# Editing a minibinder against signal recognition particle 19 kDa protein

The target is the signal recognition particle 19 kDa protein from a Candidatus Bathyarchaeota archaeon.

Target sequence: MRSLCKVFTVKLPGKAIVWLVYLDANLPRRLGRKVPKSLAIEAPTLSELTEACKRLKLEFQLREDARYPRIWWGRRGYIIVDKFASKSKLLKTLALEIRRLRNEKAEYGRR

Starting minibinder: EMSIEEIYQKVINILKNHGYSESDIEQMQGWYLTAIDDDGDDSVKEFFEYAKKFLREKGIDELNQ

Computed backbone of the complex, before any changes:
Amino acid sequence: MRSLCKVFTVKLPGKAIVWLVYLDANLPRRLGRKVPKSLAIEAPTLSELTEACKRLKLEFQLREDARYPRIWWGRRGYIIVDKFASKSKLLKTLALEIRRLRNEKAEYGRR
Amino acid sequence: EMSIEEIYQKVINILKNHGYSESDIEQMQGWYLTAIDDDGDDSVKEFFEYAKKFLREKGIDELNQ
Repeated sequence: MRSLCKVFTVKLPGKAIVWLVYLDANLPRRLGRKVPKSLAIEAPTLSELTEACKRLKLEFQLREDARYPRIWWGRRGYIIVDKFASKSKLLKTLALEIRRLRNEKAEYGRR
Repeated sequence: EMSIEEIYQKVINILKNHGYSESDIEQMQGWYLTAIDDDGDDSVKEFFEYAKKFLREKGIDELNQ
């Protein structure tokens, strides 16, 4: 049986929350973007975010149905992930890894 | 007066007593963790207002004190 203790836990030491909207190039900062637009991702997906975590060997928990309160109509979901650095550096690292994934797919598709 | 942690626990207990879905809990936990994030600009007041709105949409006014 899955324990509800983790859902009710007040603190998650060593973890950080990352909403998908944090990385979205089409959102202004006031609506949730937390990386520079130049590093942000056009139309990011939770699949890309979780794959980035897997490639970086980061443990994560996915909550795919949650809505960011300031944009109920926007992209859903967040992860709870290992905080290996400051939140800012963590977010930039994830965004860069997603870019690498997209570049690899584009290069593979040209083969 | 109440800490953000005490507000969160109260909201969770209220949800338990009024019927909840896992989605409700994940939604509430998501915003709680966002509010306590080192990089966030959220405050105890902002979380309290969010929690009140969330419960009120479910017909629950118990958090108003």

All structures and binding effects described here come from computation rather than measurement.

## Round 1: T34I, D42W and Y50K

Binder Thr34 hydrogen-bonds to target Trp19, binder Asp42 forms a salt bridge with target Arg70, and binder Tyr50 rests on target Pro69. Replacing all three is predicted to be deleterious, so the starting design remains the current lead.

Ile34 packs against target Trp19, Tyr68 and Pro69. Trp42 also reaches that proline, while Lys50 only grazes it. The added packing may not repay the lost polar bonds, though no single edit can be blamed.

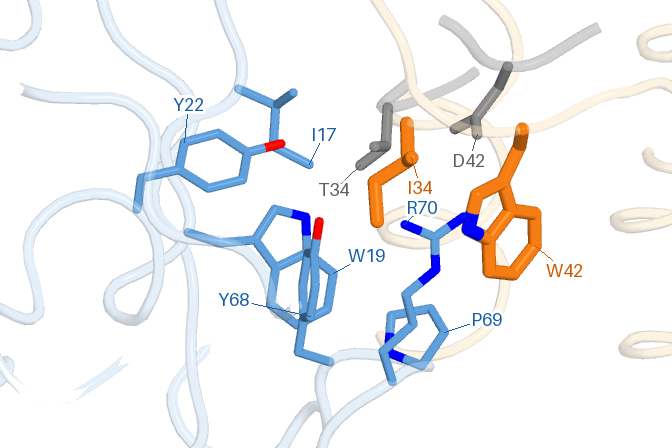
T34I and D42W near target Trp19, Tyr68, Pro69 and Arg70, with old side chains gray, new ones orange and target residues blue. The close-ups each come from a single predicted structure, whose polar contacts are dashed; the description keeps to bonds found in a majority of the models.

## Round 2: Y32R, I36A and E46L

Binder Tyr32 packs against target Val10, binder Ile36 has no stable contact, and binder Glu46 brushes target Arg70. With these edits, predicted affinity falls.

Arg32 hydrogen-bonds to the backbone of target Phe8, Leu46 leans on target Arg70, and Ala36 makes no lasting contact. Losing the aromatic cover over Val10, or an acid near Arg70, could account for the drop.

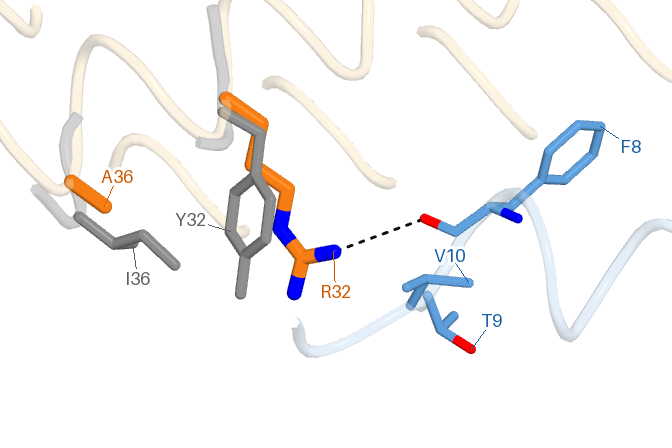
Y32R and I36A beside target Phe8, Thr9 and Val10.

## Round 3: Y8F

This edit removes the hydroxyl from Tyr8, in the binder's first helix, which hydrogen-bonds to the backbone of target Val7. The modelled interaction gets weaker.

The new phenylalanine only skims target Thr9, and the binder shifts position. The hydroxyl probably helps to seat this helix.

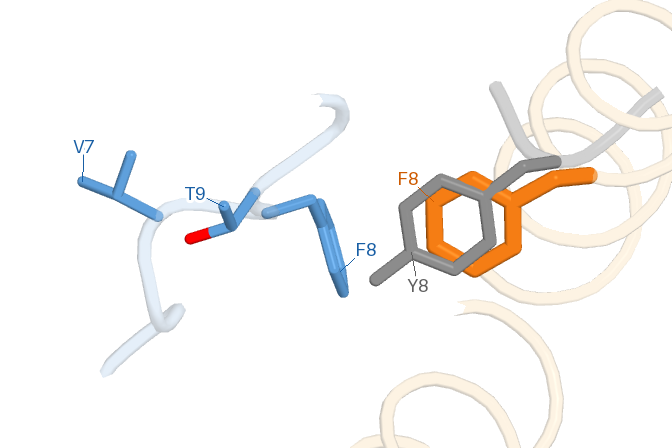
Y8F beside target Val7, Phe8 and Thr9.

## Round 4: Y32F, L33F and D37E

In the binder's second helix, Tyr32 touches target Val10, Leu33 sits against target Leu12, Ile17 and Ile80, and Asp37 pairs with target Lys87. The combination is predicted to be neutral and is not kept.

Both phenylalanines preserve the old packing, and Phe33 also reaches target Val10. Glu37 retains the salt bridge while adding packing and a backbone hydrogen bond at target Ile17. These conservative edits may each be tolerated, or their effects may cancel.

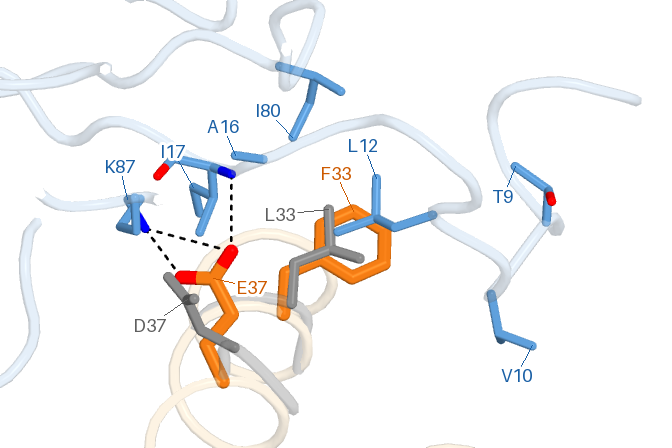
L33F and D37E among target Val10, Leu12, Ile17, Ile80 and Lys87.

## Round 5: E22Q

Glu22, in the binder's second helix, has no persistent contact with the target. Replacing its acid with an amide leaves predicted affinity about the same, and the edit is set aside.

Gln22 is equally unengaged, although binder Leu33 loses touch with target Leu12. The charge at position 22 seems to matter little.

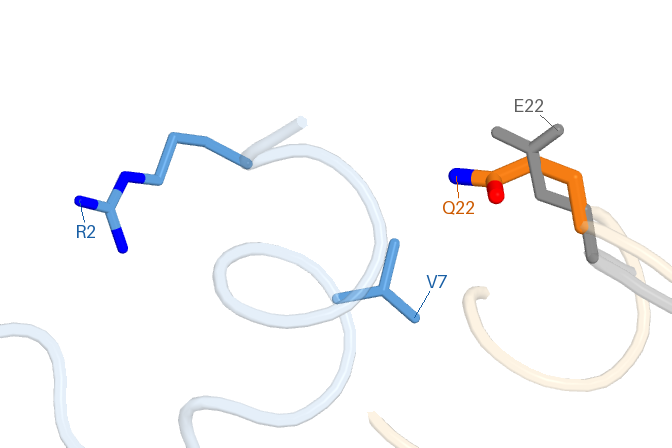
E22Q with target Arg2 and Val7.

## Round 6: G30Q

Gly30, in the binder's second helix, hydrogen-bonds through its backbone to target Tyr78. Giving it a glutamine side chain is predicted to weaken binding severely.

No reliable bound arrangement emerges. Glycine lets a helix approach its partner very closely, and there is probably no room here for a long side chain.

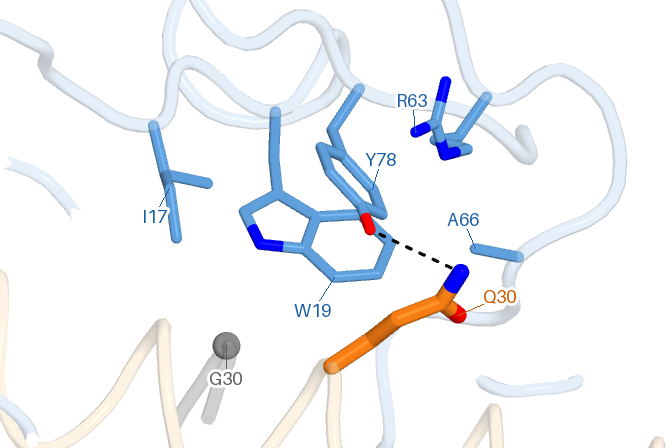
G30Q among target Ile17, Trp19, Arg63, Ala66 and Tyr78.

## Round 7: E26D, Q29Y and Y50D

Binder Glu26 packs and forms a salt bridge with target Arg63, and its backbone bonds to target Tyr78. Binder Gln29 hydrogen-bonds to the same arginine, while binder Tyr50 lies on target Pro69. Predicted affinity rises, making this variant the current lead.

Asp26 keeps the old contacts and adds a salt bridge to target Arg2. Tyr29 packs against target Ile80, Asp50 pairs with target Arg70, and binder Ile36 now meets target Lys11. Acids beside arginines and a ring against a hydrophobic residue plausibly suit this surface, but their contributions cannot be separated.

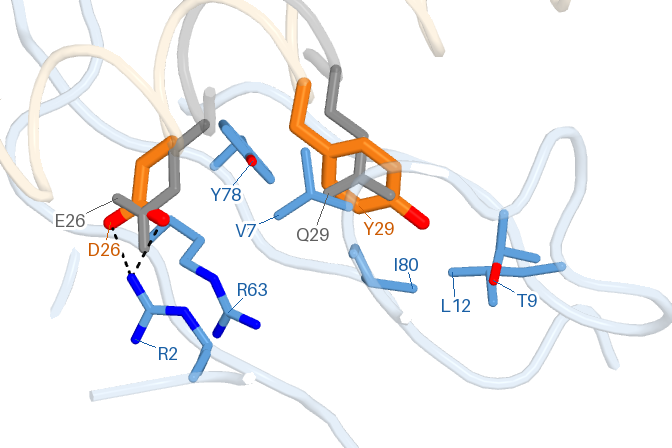
Q29Y and E26D near target Arg2, Arg63, Tyr78 and Ile80.

## Round 8: Y29V

Binder Tyr29, which rests on target Ile80, becomes a small, branched valine. The modelled interaction gets much weaker.

The binder has no dependable placement. Valine may be too short to fill the space, cannot hydrogen-bond through its side chain, and is a poor helix former.

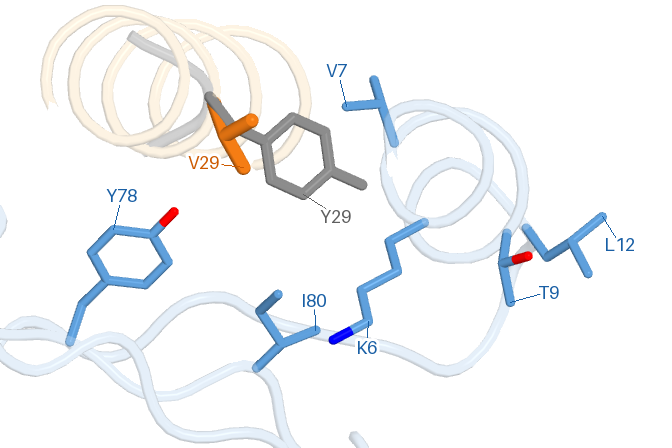
Y29V near target Val7, Leu12, Tyr78 and Ile80.

## Round 9: Y8E, D38Q and E57F

Binder Tyr8 packs on target Val7 and bonds to its backbone, binder Asp38 pairs with target Lys34, and binder Glu57 has no regular partner. Together, the edits are predicted to be strongly deleterious.

The complex is too uncertain to assign new contacts. Placing a charge beside a hydrophobic residue and removing a salt bridge are both plausible causes.

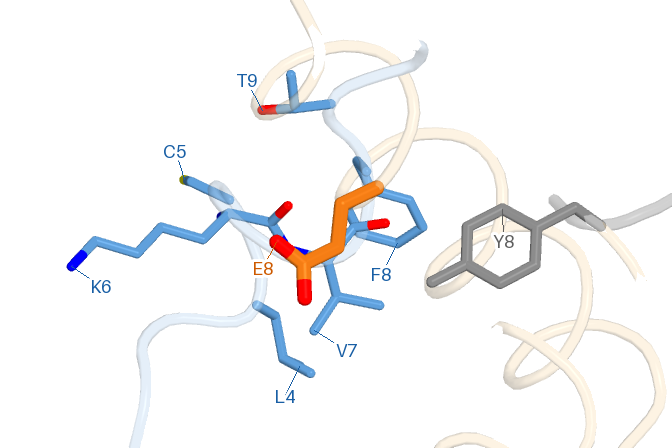
Y8E laid onto the current lead's pose, near target Val7, Phe8 and Thr9.

## Round 10: S23E, I36Q and D37E

Binder Ser23 lightly touches target Asp65, binder Ile36 packs against target Lys11, and binder Asp37 pairs with target Lys87. Predicted affinity hardly moves, so the current lead stands.

Glu23 presses its negative charge close to target Asp65, and Gln36 loses the lysine contact. Glu37 keeps its salt bridge and bonds to the backbone of target Ile17. A gain at one position could be masking costs at the others.

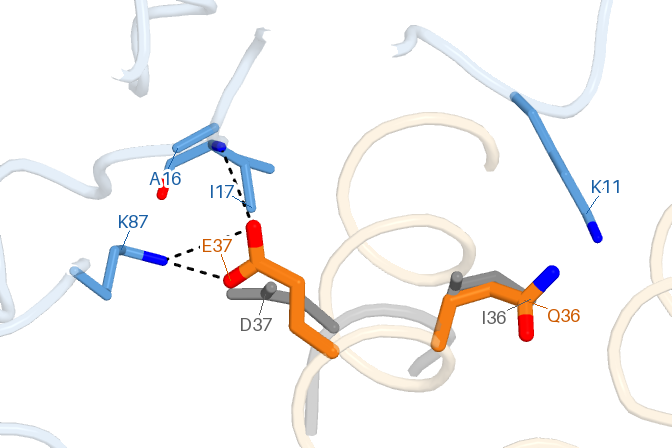
D37E and I36Q near target Lys11, Ile17 and Lys87.

## Round 11: D37E

Binder Asp37, the partner of target Lys87, is now lengthened by one methylene with no accompanying edit. This is predicted to be beneficial, and D37E joins the current lead.

The salt bridge persists, and another appears between binder Glu57 and target Arg67. The longer acid may reach its lysine more comfortably. The result also suggests that S23E, I36Q or both offset this benefit in round 10.

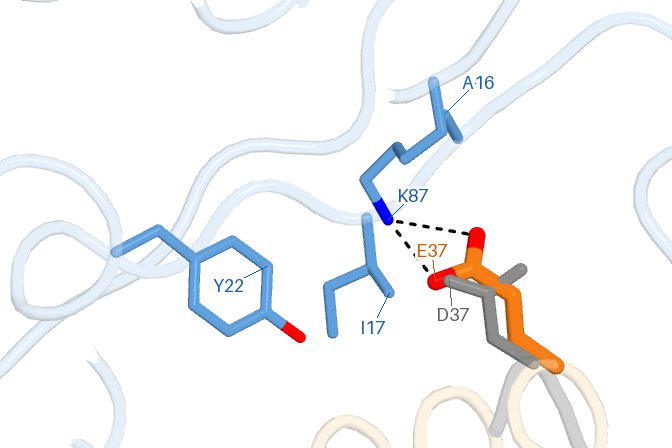
D37E beside target Ala16, Ile17, Tyr22 and Lys87.

## Round 12: Y8V

In the current lead, binder Tyr8 has no consistent target contact. When it becomes valine, predicted affinity decreases sharply.

Binder Val8 and Ile12 pack against target Phe8, and binder Tyr29 gains target Val7 and Leu12. However, binder Ser23, Gln27 and Asp50 lose contacts with target Asp65, Arg67 and Arg70, respectively. Tyrosine may help position the binder even without a lasting contact of its own.

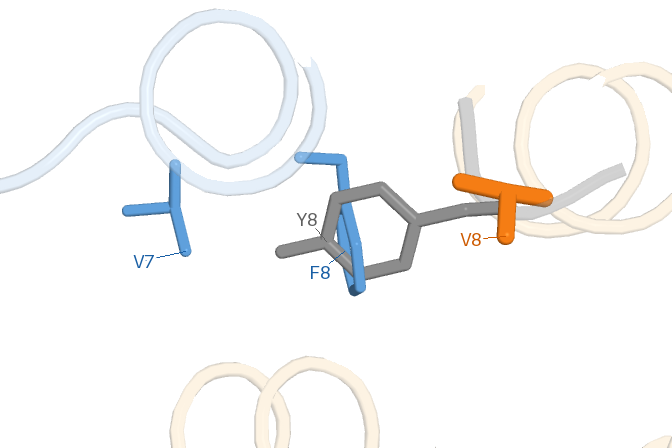
Y8V next to target Val7 and Phe8.

## Round 13: V11A

Val11, in the binder's first helix, lies away from the target. Trimming it to alanine is predicted to strengthen binding, and the edit is carried forward.

Ala11 also stays clear of the target, but the interface rearranges. Binder Tyr8 and Tyr29 now pack on target Val10, and binder Trp31 meets target Trp72. Binder Ser23, Gln27 and Tyr29 give up contacts with target Asp65, Arg67 and Ile80, respectively. The effect is presumably indirect, perhaps reflecting alanine's helical preference or altered packing within the binder.

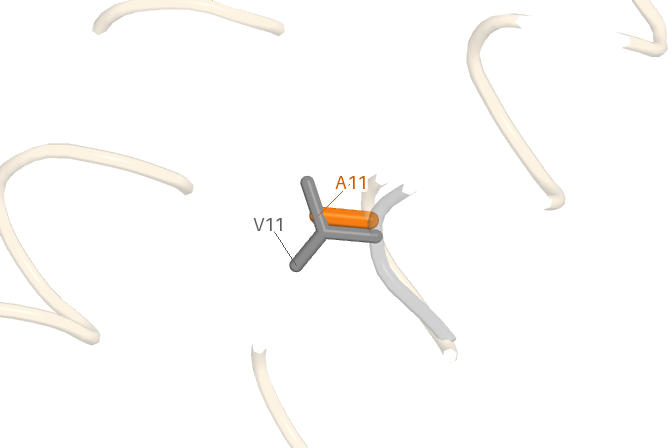
V11A, with no target residue near enough to be drawn.

## Round 14: Y29F

Binder Tyr29 now both packs against target Val10 and hydrogen-bonds to its backbone. On removal of the hydroxyl, predicted affinity falls steeply.

No trustworthy pose is found. Since phenylalanine preserves the ring, the hydroxyl is probably an important anchor. Valine, tried in round 8, lacks it too.

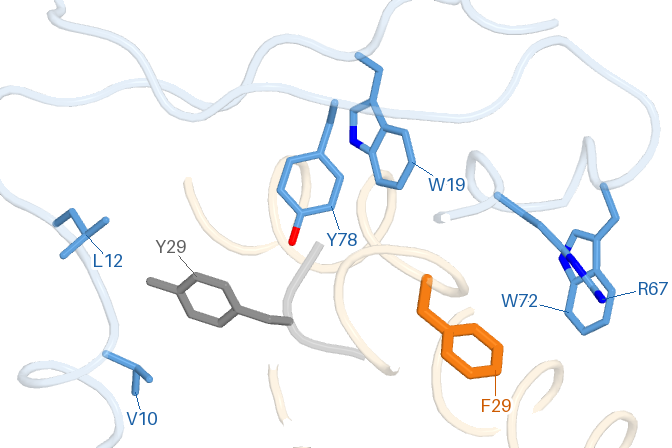
Y29F laid onto the current lead's pose, with target Val10, Leu12 and Tyr78 among the residues drawn.

## Round 15: Y29M, Y32H and F54M

Binder Tyr29 and Tyr32 both contact target Val10, while Phe54, in the binder's third helix, packs against target Trp72. Exchanging these three aromatics is predicted to weaken binding greatly.

The binder's position is again unresolved. Losing the Tyr29 hydroxyl might be sufficient, given round 14, so little can be concluded about the other two edits.

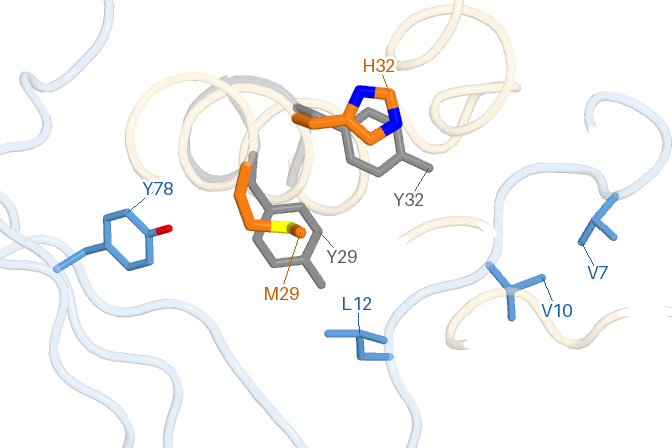
Y32H and Y29M near target Val7, Val10, Leu12 and Tyr78.

## Round 16: E57V

Glu57, in the binder's third helix, forms a salt bridge with target Arg67 and lies against target Trp72. With valine there, the modelled interaction gets far weaker.

Val57 holds neither partner. Binder Tyr8 and Tyr29 stop packing on target Val10, and binder Thr34 leaves target Pro69. New contacts with target Ile80 and Ile17 apparently do not compensate. Valine seems to lack both the charge and the reach this site favors.

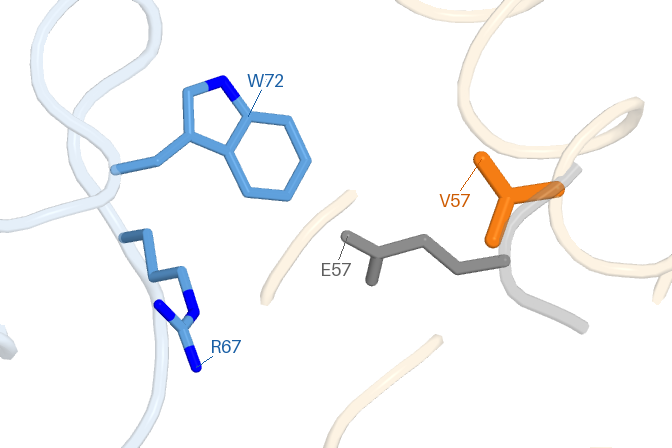
E57V beside target Arg67 and Trp72.

## Round 17: E57L

The same binder glutamate, touching target Arg67 and Trp72, becomes leucine. Predicted affinity decreases, though less than with valine.

Leu57 retains the tryptophan packing but cannot form the salt bridge, and the same contacts with target Val10 and Pro69 disappear. The comparison suggests that length and negative charge both contribute.

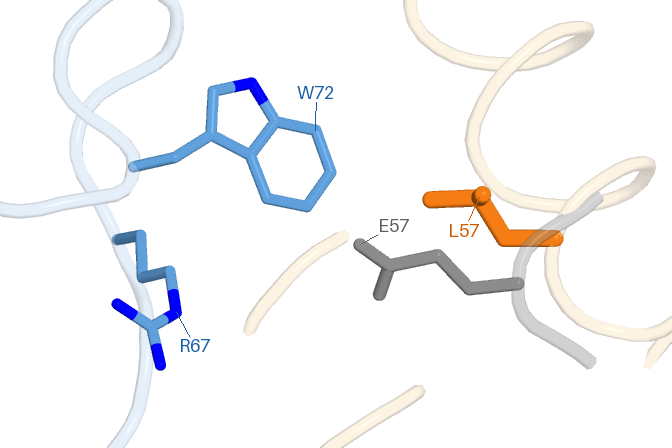
E57L beside target Arg67 and Trp72.

## Round 18: Q27E, E46K and E57T

Binder Gln27 packs against target Ala66 and Arg67 and bonds to that arginine's backbone. Binder Glu46 pairs with target Arg70, while binder Glu57 contacts target Arg67 and Trp72. This set of edits is predicted to be deleterious.

Glu27 keeps the old contacts and gains a salt bridge to target Arg67. Thr57 disengages, and Lys46 scarcely reaches target Arg70, which pairs with binder Asp50 instead. Packing on target Val10 and Pro69 suffers as in the previous two rounds, pointing to the loss of Glu57, although the charge reversal at position 46 may also cost something.

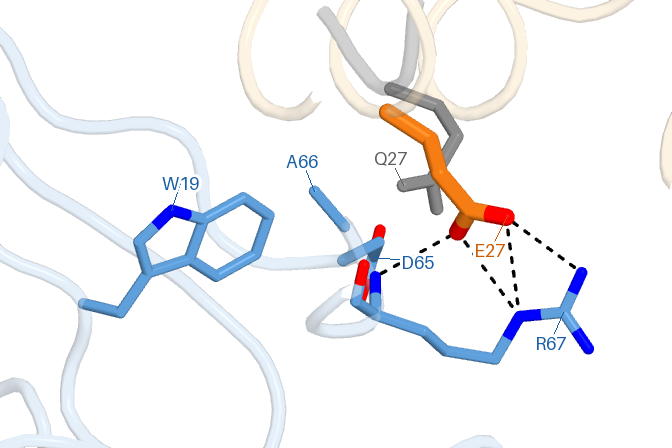
Q27E near target Trp19, Asp65, Ala66 and Arg67.

## Round 19: D26I

Binder Asp26 packs and pairs with target Arg63, and its backbone bonds to target Tyr78. Substituting isoleucine makes predicted affinity fall substantially.

Ile26 keeps the backbone bond and packs against target Phe8, Arg63 and Tyr78, but the salt bridge is gone. Neighboring binder residues gain contacts with target Phe8, while binder Gly30 loses its bond to target Tyr78, and binder Tyr8 and Tyr32 leave target Val10. An acid here probably helps keep the helix aligned.

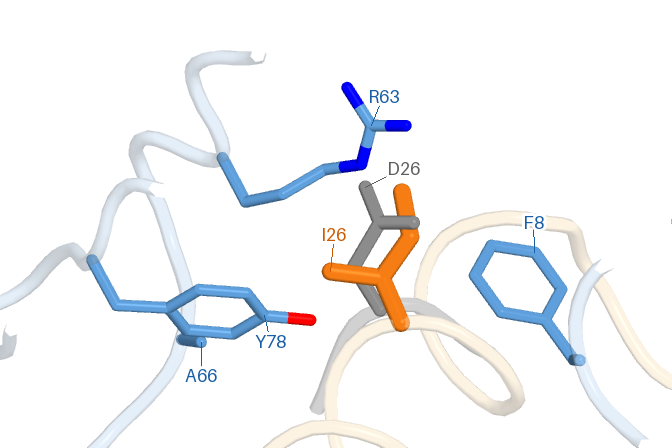
D26I among target Phe8, Arg63, Ala66 and Tyr78.

## What the predictions favor

The best design overall is the one from round 13, carrying V11A, E26D, Q29Y, D37E and Y50D. Its predicted affinity is much higher than that of the starting design, and its interface is modelled with confidence.

Final sequence: EMSIEEIYQKAINILKNHGYSESDIDQMYGWYLTAIEDDGDDSVKEFFEDAKKFLREKGIDELNQ

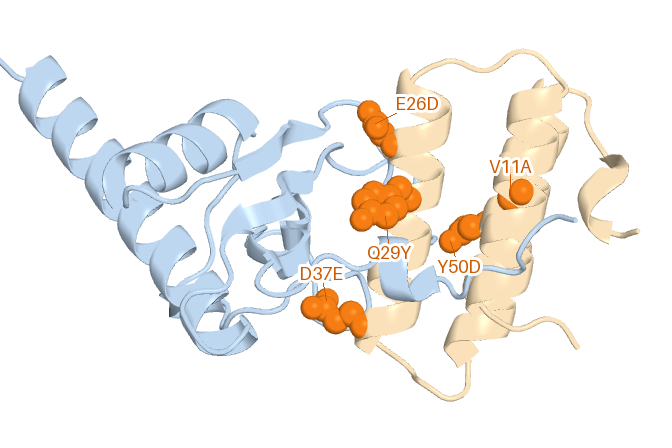
The whole final complex, with the target pale blue, the binder pale orange and side chains that differ from the start as orange spheres.

The binder's second helix carries most of the interface. The predictions favor an acid at position 26 for target Arg63, tyrosine at 29 for the backbone and side chain of target Val10, and glycine at 30 beside target Tyr78. At 37, glutamate is preferred over aspartate for target Lys87. Binder Tyr8 and Tyr32 add aromatic cover over target Val10, while alanine at 11 appears to help indirectly.

Supporting contacts, not tested individually, come from binder Gln27 at target Arg67, binder Trp31 and Thr34 at target Trp19 and Pro69, binder Leu33 at target Ile17, and binder Asp38 at target Lys34. In the binder's third helix, Glu46 pairs with target Arg70, and Asp50, Lys53 and Phe54 gather around target Trp72. Position 57 favors a long, acidic side chain that reaches both target Arg67 and Trp72.

The edits to avoid, according to the predictions, are adding bulk at binder position 30, removing the tyrosine hydroxyl at 8 or 29, and trading the acid at 26 or 57 for a hydrophobic residue, even when that creates new packing.